The target was the molybdopterin synthase sulfur carrier subunit from Thalassotalea, possibly a single domain of it. Proteins of this family deliver sulfur during molybdenum cofactor biosynthesis.

Target sequence: MAETITIKFFASLREQLDCQDLTLELTQEMKSVQDVKLAIVKRHPNWADALEQSKLLSAVNHNMVSSDHAIAPNDEIAFFPPVTGG

The site lay mainly on a face of strands and neighbouring loops, and the binder was an antibody Fv.

Starting design: VH: EVQLVESGPALVKPTQTLTLTCSFSGFSLSTGPVAVSWIRQPPGKALEWLALILIVDGESYITYSSSLKTRLTISKDTSKSQVVLTMTNMDPVDTATYYCARTPERFIFLAFAFELWGRGTLVTVSS VL: QPVLTQPPSASGTPGQRVTISCSGSSSNLEDNDVSWYQQVPGTAPKLLIYGDDKRPSGVPDRFSGSKSATSASLAISGLQSEDEADYYCAALPYSDGTEPVFGGGTKLTVL

Computed backbone of the complex, before any changes:
């Protein structure tokens, strides 16, 4: 059985992508959250502007993490958009 | 009006677990986006951030201070309008005033800031 | 983890302009939003500046913030006796950071 990860998109990011969640097969190139972002953009090039924002927040299994955080099979990864302060 | 009030024991013995409650009014943790942090300040010393709980779409996302993460647990009780911090294995060096602080939606994803603070509660760790 | 360094003290006389610096242990503050907090002794901190240079409602315009690639500054013009307090900068760590950090604080004395 292929090992997978689950991706969730929140707030305005969900609306920008018109996508709430995504399941990816875990590959050997996907070692970090940053690698996962790059893999999503490769699969959906039209999402690049939204996902390559420098201040995009990330979580793995409900813990906020940096982009260099390691990925394991069955991880749930969440992305949150940058929102300008009011 | 939005308010936060910290409560918990004033005195804790070494090795005990501290439980602190941040009770709030004027906002909700049900859907977010909103975050509540715990920050402490030993007497005469600098502020030290401890933990944060972020609520988005009813889901909780948590960050702990990397140096203290094995000792900390943060959680919420939406029905009671509370955020709770536990800190295990207390030591006299953990004597500090403990604050909770709110980060509302406009300060979460960019321009992060601790917008509103509670008054703080002093916790002394002594045998 | 990045360290935010502030001078431990600063001083000025009423009417003067004073600045308080905040520098990271590495050279890159560009991707981090800096906020500043005032703490009058015996009270909780109060937000003064967010997003490097923005004031929340109720903060006088004599408080201003700025940031360069390597440091941030809080400036107080028209110094008043009630400005005597401790001042803290805070930021998320450089790029990709998720853990807020405070500077060591600066005690401002109004002479």
């Amino acid at each position: 059985m292929a090992e997978t990860i689950t991706i969730k998109f929140f707030a305005s990011l969900r609306e920008q992508l018109d996508c709430q969640d995504l399941t990816l097969e875990l590959t050997q190139e996907m070692k970090s959250v940053q690698d996962v972002k790059l893999a999503i953009v490769k699969r959906h090039p039209n999402w690049a502007d939204a996902l390559e924002q420098s201040k995009l927040l990330s979580a793995v299994n409900h813990n906020m993490v940096s982009s260099d955080h390691a990925i394991a099979p069955n991880d749930e990864i969440a992305f949150f958009p940058p929102v300008t302060g009011g | 009006e939005v308010q936060l009030v910290e409560s918990g024991p004033a005195l804790v013995k070494p090795t005990q677990t501290l439980t602190l409650t941040c009770s709030f009014s004027g906002f909700s943790l049900s859907t977010g986006p909103v975050a509540v942090s715990w920050i402490r300040q030993p007497p005469g010393k600098a502020l030290e951030w401890l933990a944060l709980i972020l609520i988005v779409d009813g889901e909780s996302y948590i960050t702990y201070s990397s140096s203290l993460k094995t000792r900390l647990t943060i959680s919420k009780d939406t029905s009671k309008s509370q955020v709770v911090l536990t800190m295990t294995n207390m030591d006299p060096v953990d004597t500090a005033t403990y604050y909770c602080a709110r980060t509302p939606e406009r300060f979460i994803f960019l321009a992060f800031a601790f917008e509103l603070w509670g008054r703080g509660t002093l916790v002394t760790v002594s045998s | 983890q990045p360290v935010l360094t502030q001078p431990p003290s600063a001083s000025g006389t009423p009417g003067q302009r004073v600045t308080i610096s905040c520098s990271g242990s590495s050279s890159n503050l560009e991707d981090n939003d800096v906020s500043w907090y005032q703490q009058v002794p015996g009270t909780a901190p109060k937000l003064l500046i967010y997003g490097d240079d923005k004031r929340p409602s109720g903060v006088p315009d004599r408080f201003s913030g700025s940031k360069s690639a390597t440091s941030a500054s809080l400036a107080i013009s028209g110094l008043q006796s009630e400005d005597e307090a401790d001042y803290y900068c805070a930021a998320l760590p450089y790029s990709d950071g998720t853990e807020p950090v405070f500077g060591g604080g600066t005690k401002l004395t109004v002479l």

All structures and binding outcomes described here are computational predictions, not experimental measurements. Binder residues carry the prefix H: or L: for the heavy or light chain, while target residues carry none. Numbering runs sequentially along each chain and follows no antibody scheme.

At the start, CDR-H2 lay over Phe10, Ala59, His62, Met64, Ala78 and Phe80, with Arg14 at the edge. CDR-H3 covered Leu57 and the tail from Pro82 to Gly86, and the light chain reached Lys55 and the stretch from Met64 to Ser67.

Round 1 combined H:Tyr61Arg, H:Arg106Thr, H:Ile108Val and H:Leu110Asn, and the modelled interface deteriorated sharply. No reliable pose emerged. H:Tyr61, in CDR-H2, had rested against Phe10, Ala59, His62, Met64, Ala78 and Phe80, a mostly nonpolar patch that probably suited a charged side chain poorly. In CDR-H3, H:Arg106 and H:Leu110 had touched the tail, whereas H:Ile108 had no stable partner.

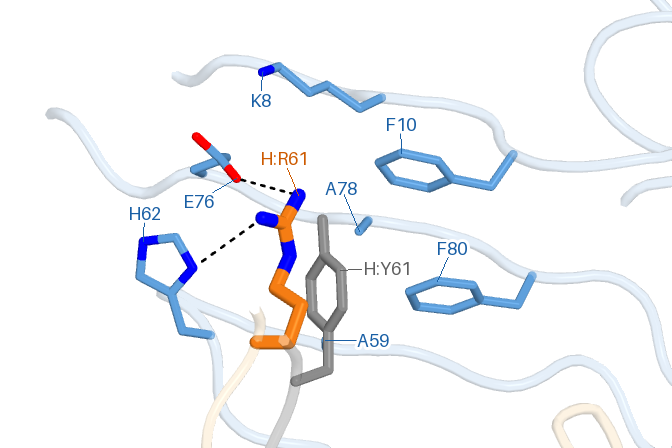
H:Tyr61Arg near Phe10, His62 and Phe80, with the old side chain gray, the new one orange and target residues blue. Here and below, any dashes link polar atoms that lie close in one sampled model; only those that persist from model to model count as bonds in the text.

Round 2 paired H:Tyr61Trp with L:Asp31Tyr in CDR-L1, and the modelled interface deteriorated. Tryptophan kept most of the tyrosine's partners but lost Met64, and H:Asp57 slipped off Phe10, suggesting that the larger ring fitted awkwardly. Position L:31 traded a glancing contact with Lys55 for packing against Ser54.

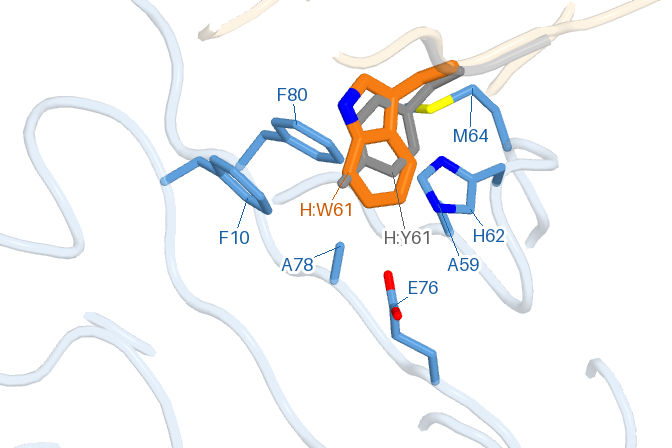
H:Tyr61Trp beside Phe10, Met64 and Phe80.

With H:Tyr61Leu and L:Asp33His in round 3, the modelled interface deteriorated badly. The complex could not be placed with confidence. Leucine was nonpolar but lacked a flat ring, and histidine removed the charge behind a CDR-L1 salt bridge to Lys55. Either could have mattered.

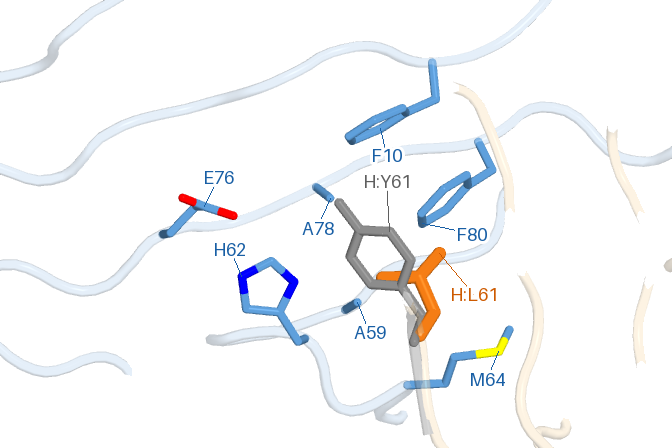
H:Tyr61Leu with Phe10, Ala78 and Phe80.

Round 4 brought H:Val56Ser, H:Asp57Glu, H:Tyr61Trp and H:Ala111Tyr, and the modelled interface deteriorated. This time tryptophan retained all the tyrosine's partners. Elsewhere in CDR-H2, serine gave up the valine's packing on Phe10 and Phe80, and glutamate kept the Arg14 salt bridge but left Phe10. Thinner cover over these target rings was a plausible cause. Position H:111 in CDR-H3 had no steady contact before or after.

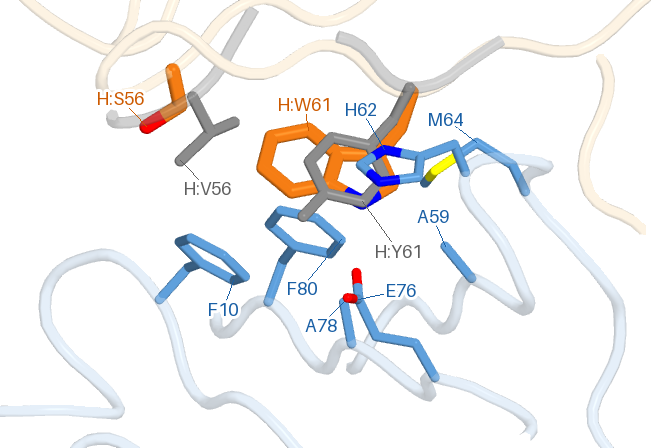
H:Tyr61Trp and H:Val56Ser near Phe10 and Phe80.

H:Tyr61Asn and H:Phe109Val followed in round 5, where the modelled interface deteriorated severely. The pose became uncertain. H:Phe109 in CDR-H3 had lain against Leu57, Phe80, Pro82 and Val83, so both changes replaced a ring on nonpolar surface with something smaller.

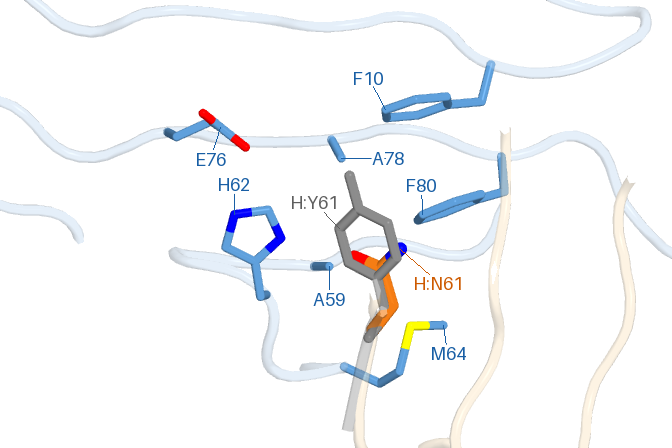
H:Tyr61Asn alongside Phe10, His62 and Met64.

Round 6 tried H:Phe109Met and L:Asp96Gly, which left the modelled interface about level, and neither was kept. Methionine held Leu57, Pro82 and Val83 and exchanged Phe80 for Lys55, so a flexible nonpolar chain seemed an adequate substitute. Glycine in CDR-L3 lost the hydrogen bond to Ser67 and only grazed Ser66, at no evident net cost.

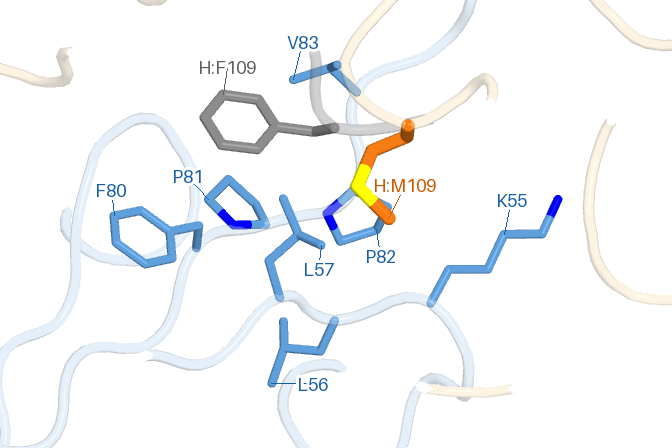
H:Phe109Met among Lys55, Leu57, Phe80 and Val83.

In round 7, H:Tyr61His joined H:Phe109Met, and the modelled interface deteriorated. Histidine reached Phe10, Met64 and Phe80 but no longer Ala59, His62 or Ala78. Methionine kept all the phenylalanine's partners and had been tolerated in round 6, so the smaller, more polar ring at H:61 was the likelier cause.

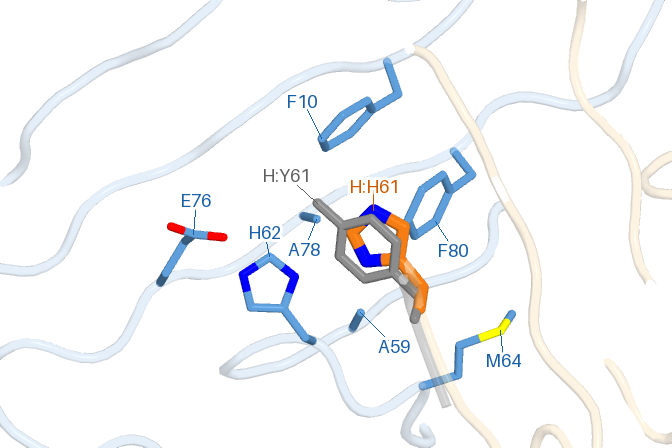
H:Tyr61His with Phe10, Ala59, Ala78 and Phe80.

Round 8 made H:Tyr61Arg, H:Ile108Val, H:Phe109Tyr and H:Leu110Gly, and the modelled interface deteriorated greatly. No dependable pose was found. Arginine again put charge on the nonpolar patch, while glycine removed a side chain that had met Lys55 and Pro82 through Thr84. The effect of tyrosine at H:109 could not be separated from these.

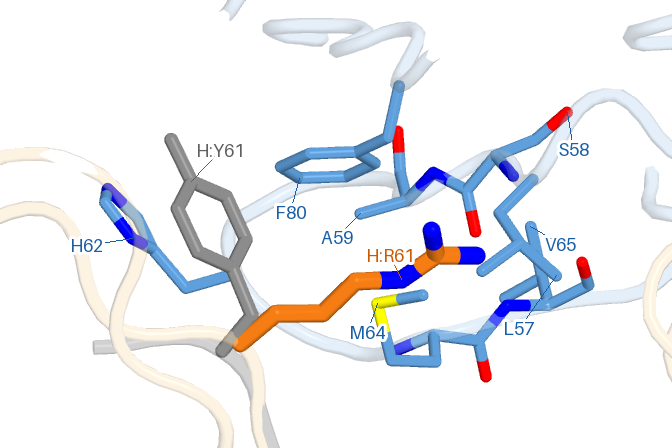
H:Tyr61Arg, laid onto the earlier design's pose, near Ala59, Met64 and Phe80.

Under H:Tyr61Lys and L:Asp33Arg in round 9, the modelled interface deteriorated steeply. Its geometry was left unresolved. Lysine replaced a ring with a flexible cation, and arginine put a positive charge where aspartate had paired with Lys55, inviting repulsion.

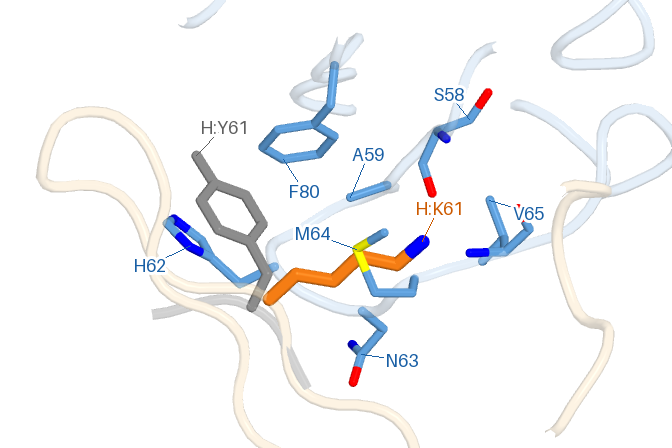
H:Tyr61Lys, superimposed on the earlier design's pose, near His62, Met64 and Phe80.

Round 10 changed adjacent residues, H:Ser60Phe and H:Tyr61Glu, and the modelled interface deteriorated heavily. No trustworthy arrangement resulted. A carboxylate would be costly to bury against Phe10 and Phe80, and the added bulk at H:60 may have disturbed its backbone hydrogen bond to His62.

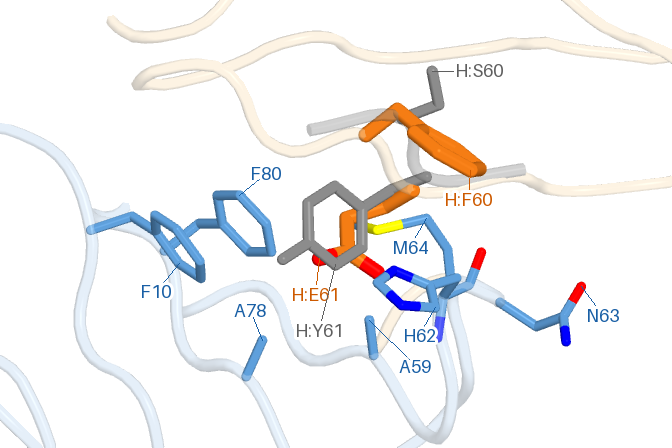
H:Tyr61Glu and H:Ser60Phe around Phe10, His62 and Asn63.

Round 11 coupled H:Tyr61His with L:Thr98Arg, and the modelled interface deteriorated drastically. Unlike round 7, it yielded no convincing pose. L:Thr98 in CDR-L3 had leaned on Met64 and Val65, so a long, charged side chain there probably added to the histidine's cost.

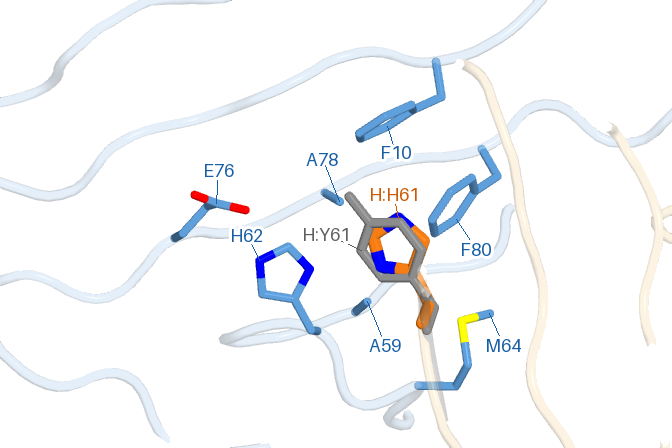
H:Tyr61His next to Phe10, His62 and Met64.

Round 12 introduced H:Ile108Phe and L:Thr98Ile, and the modelled interface improved. Isoleucine kept Met64 and swapped Val65 for Leu57, which L:Tyr94 now also touched. Phenylalanine brushed Leu57 and Val83, where its predecessor had made no lasting contact. Extra nonpolar cover around Leu57 may have helped, though neither change was tested alone. Both were carried forward in the best design so far.

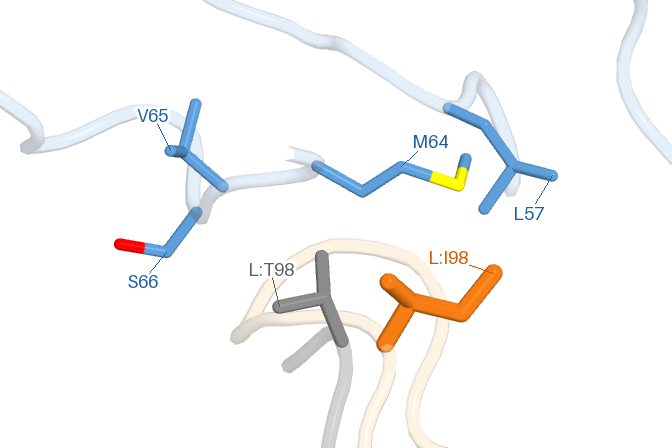
L:Thr98Ile beside Leu57, Met64 and Val65.

Round 13 added H:Leu54Tyr, H:Leu110Trp, L:Ser95Asp and L:Gly97Phe to that design, and the modelled interface deteriorated strongly. Tyrosine in CDR-H2 kept Phe80 but lost Met64, and tryptophan only skimmed Val83 and Thr84, where leucine had met Gly85. Both CDR-L3 positions lost their light touch on Ser66, and L:Ile98 came off Met64. The larger side chains apparently displaced useful packing.

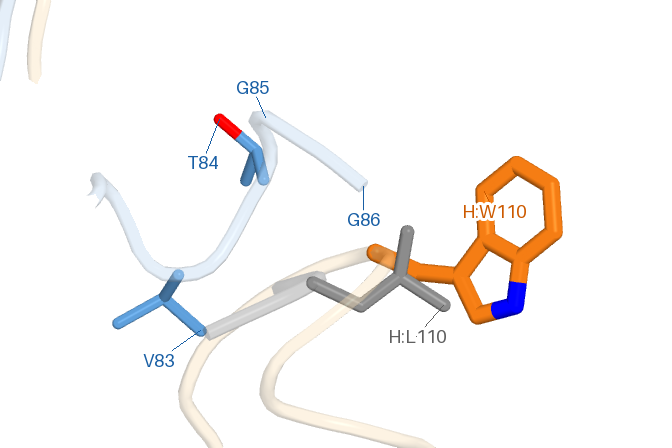
H:Leu110Trp by Val83, Thr84 and Gly85.

After H:Arg106Gly and H:Ala111Tyr in round 14, the modelled interface improved. The contacts did not explain why: H:Arg106 had already lost its hold on the tail, H:Ala111 had merely grazed Val83, and neither replacement touched the target steadily. An effect on the shape of CDR-H3 was possible. Both changes entered the best design so far.

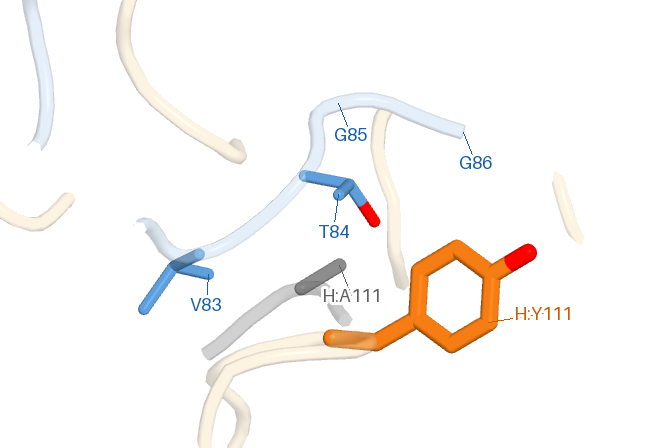
H:Ala111Tyr with Val83 through Gly86.

Round 15 applied H:Tyr61Asn, H:Phe108Val, H:Leu110Gly and L:Gly51Asp, and the modelled interface deteriorated by a wide margin. Asparagine kept His62, Met64 and Phe80 but left Phe10, Ala59 and Ala78, probably underfilling the patch. Valine settled against Val83, while glycine and the new CDR-L2 aspartate made only faint contacts around Lys55.

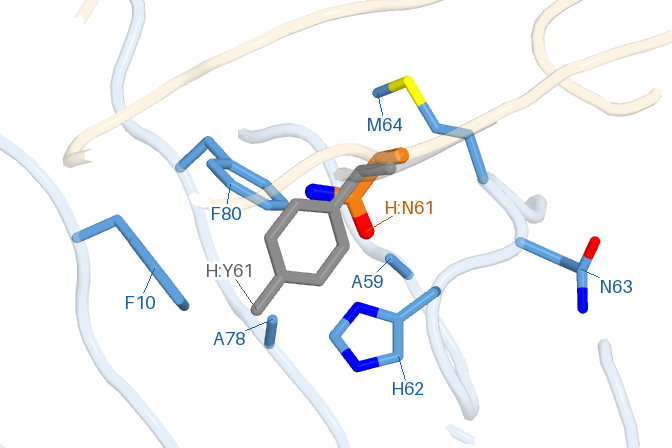
H:Tyr61Asn among Phe10, Ala59, Ala78 and Phe80.

Round 16 combined H:Tyr61Phe, H:Phe107Ser, L:Glu30Gly and L:Tyr94Arg, and the modelled interface improved. Phenylalanine preserved all the tyrosine's contacts without a hydroxyl to bury. H:Asp57 gained a hydrogen bond to the Ala11 backbone, and H:Glu59 a salt bridge to Lys8, although both had also appeared in poorer designs. Serine in CDR-H3 brushed Val83, L:30 in CDR-L1 stayed clear of the target, and arginine gave up L:Tyr94's packing on Lys55 and Leu57. The whole set was carried forward, with no single change isolated as the cause.

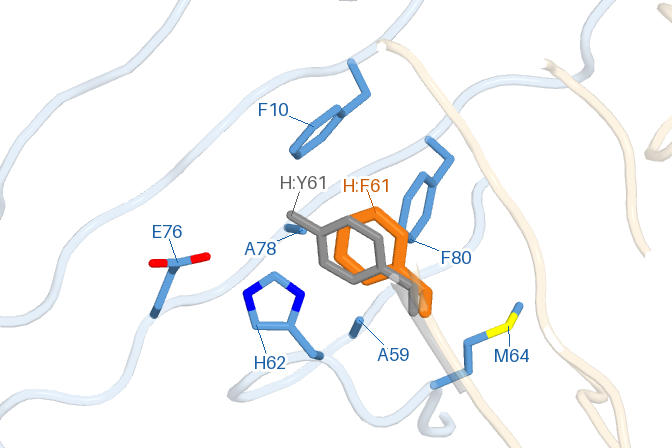
H:Tyr61Phe against Phe10, Ala59, Met64 and Phe80.

H:Glu59Val and H:Phe109Glu, in round 17, left the modelled interface essentially unchanged and were not kept. Valine in CDR-H2 stayed on Phe10, shedding both the Lys8 salt bridge and an unfavourable approach to Glu76. Glutamate abandoned Leu57, Phe80 and Pro81 but met Val83 and formed a backbone hydrogen bond with Pro82. Gains and losses may have cancelled.

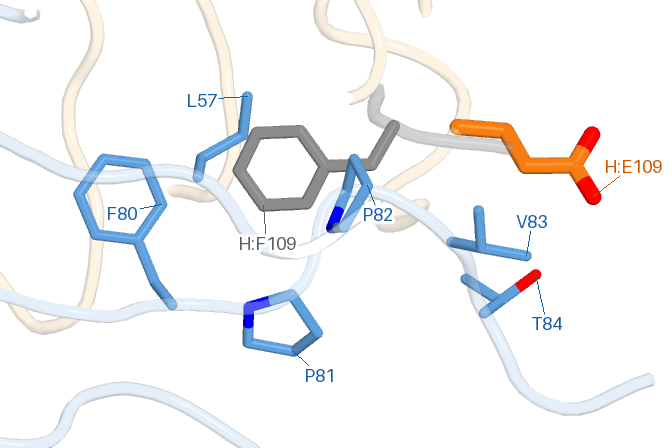
H:Phe109Glu near Phe80, Pro82 and Val83.

Round 18 made H:Phe61Tyr and H:Phe109Pro, and the modelled interface deteriorated. Tyrosine had the same partners as phenylalanine, though H:Asp57 lost its bond to Ala11. Proline left Leu57, Phe80 and Pro81 and only grazed Thr84. Lacking a backbone NH, it also could not donate a hydrogen bond there. The loss could not be assigned to the restored hydroxyl alone.

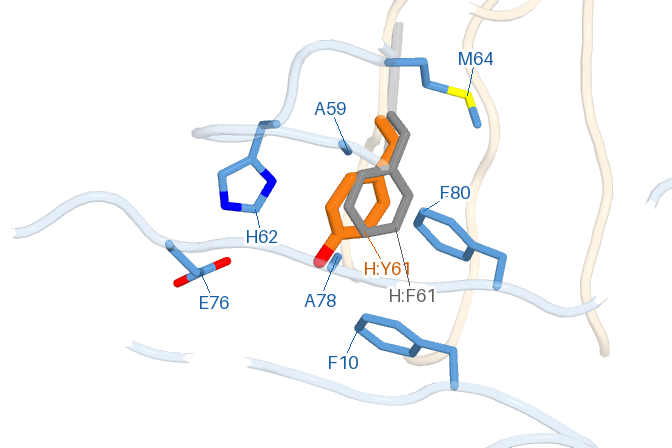
H:Phe61Tyr with Phe10, His62 and Phe80.

The best design overall came from round 16. It accumulated the changes of rounds 12, 14 and 16, and its modelled interface was confidently placed and greatly improved over the start.

Final design: VH: EVQLVESGPALVKPTQTLTLTCSFSGFSLSTGPVAVSWIRQPPGKALEWLALILIVDGESFITYSSSLKTRLTISKDTSKSQVVLTMTNMDPVDTATYYCARTPEGSFFLYFAFELWGRGTLVTVSS VL: QPVLTQPPSASGTPGQRVTISCSGSSSNLGDNDVSWYQQVPGTAPKLLIYGDDKRPSGVPDRFSGSKSATSASLAISGLQSEDEADYYCAALPRSDGIEPVFGGGTKLTVL

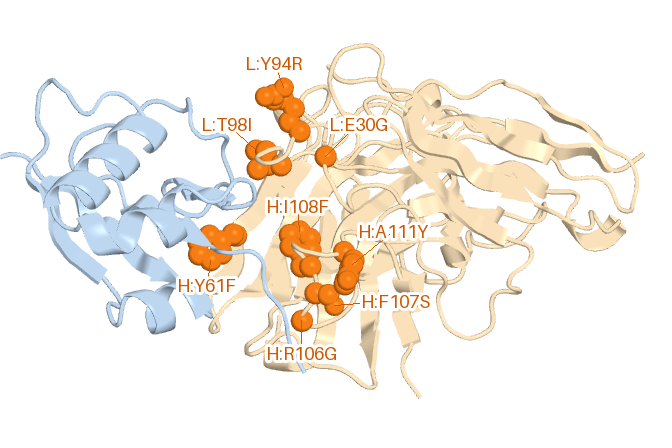
The whole final complex, with the target pale blue, the binder pale orange and side chains that differ from the start as orange spheres.

Above all, the predictions favored a six-membered aromatic ring at H:61, covering Phe10, Ala59, His62, Met64, Ala78 and Phe80. Phenylalanine featured in the best design, and tyrosine made the same contacts. Every design with a charged, aliphatic, smaller polar or tryptophan side chain there fared worse, although always alongside other changes.

Around that ring, the favored design placed nonpolar side chains at H:54, H:56 and L:98 against Met64, Phe10 and Phe80. Acidic H:Asp57 and H:Glu59 met Arg14 and Lys8, though the latter pairing seemed dispensable. The backbones of H:Ser60 and framework residue H:Ile62 bonded to the His62 to Met64 loop, while L:Ser95 and L:Asp96 bonded to Ser54 and Ser67. Position H:109 was more permissive, with phenylalanine retained and methionine or glutamate tolerated in combination.

On the same combined evidence, the predictions argued against proline at H:109, a small polar residue at H:56, positive charge at L:33 or L:98, and added bulk that pushed the binder's nonpolar side chains off Met64.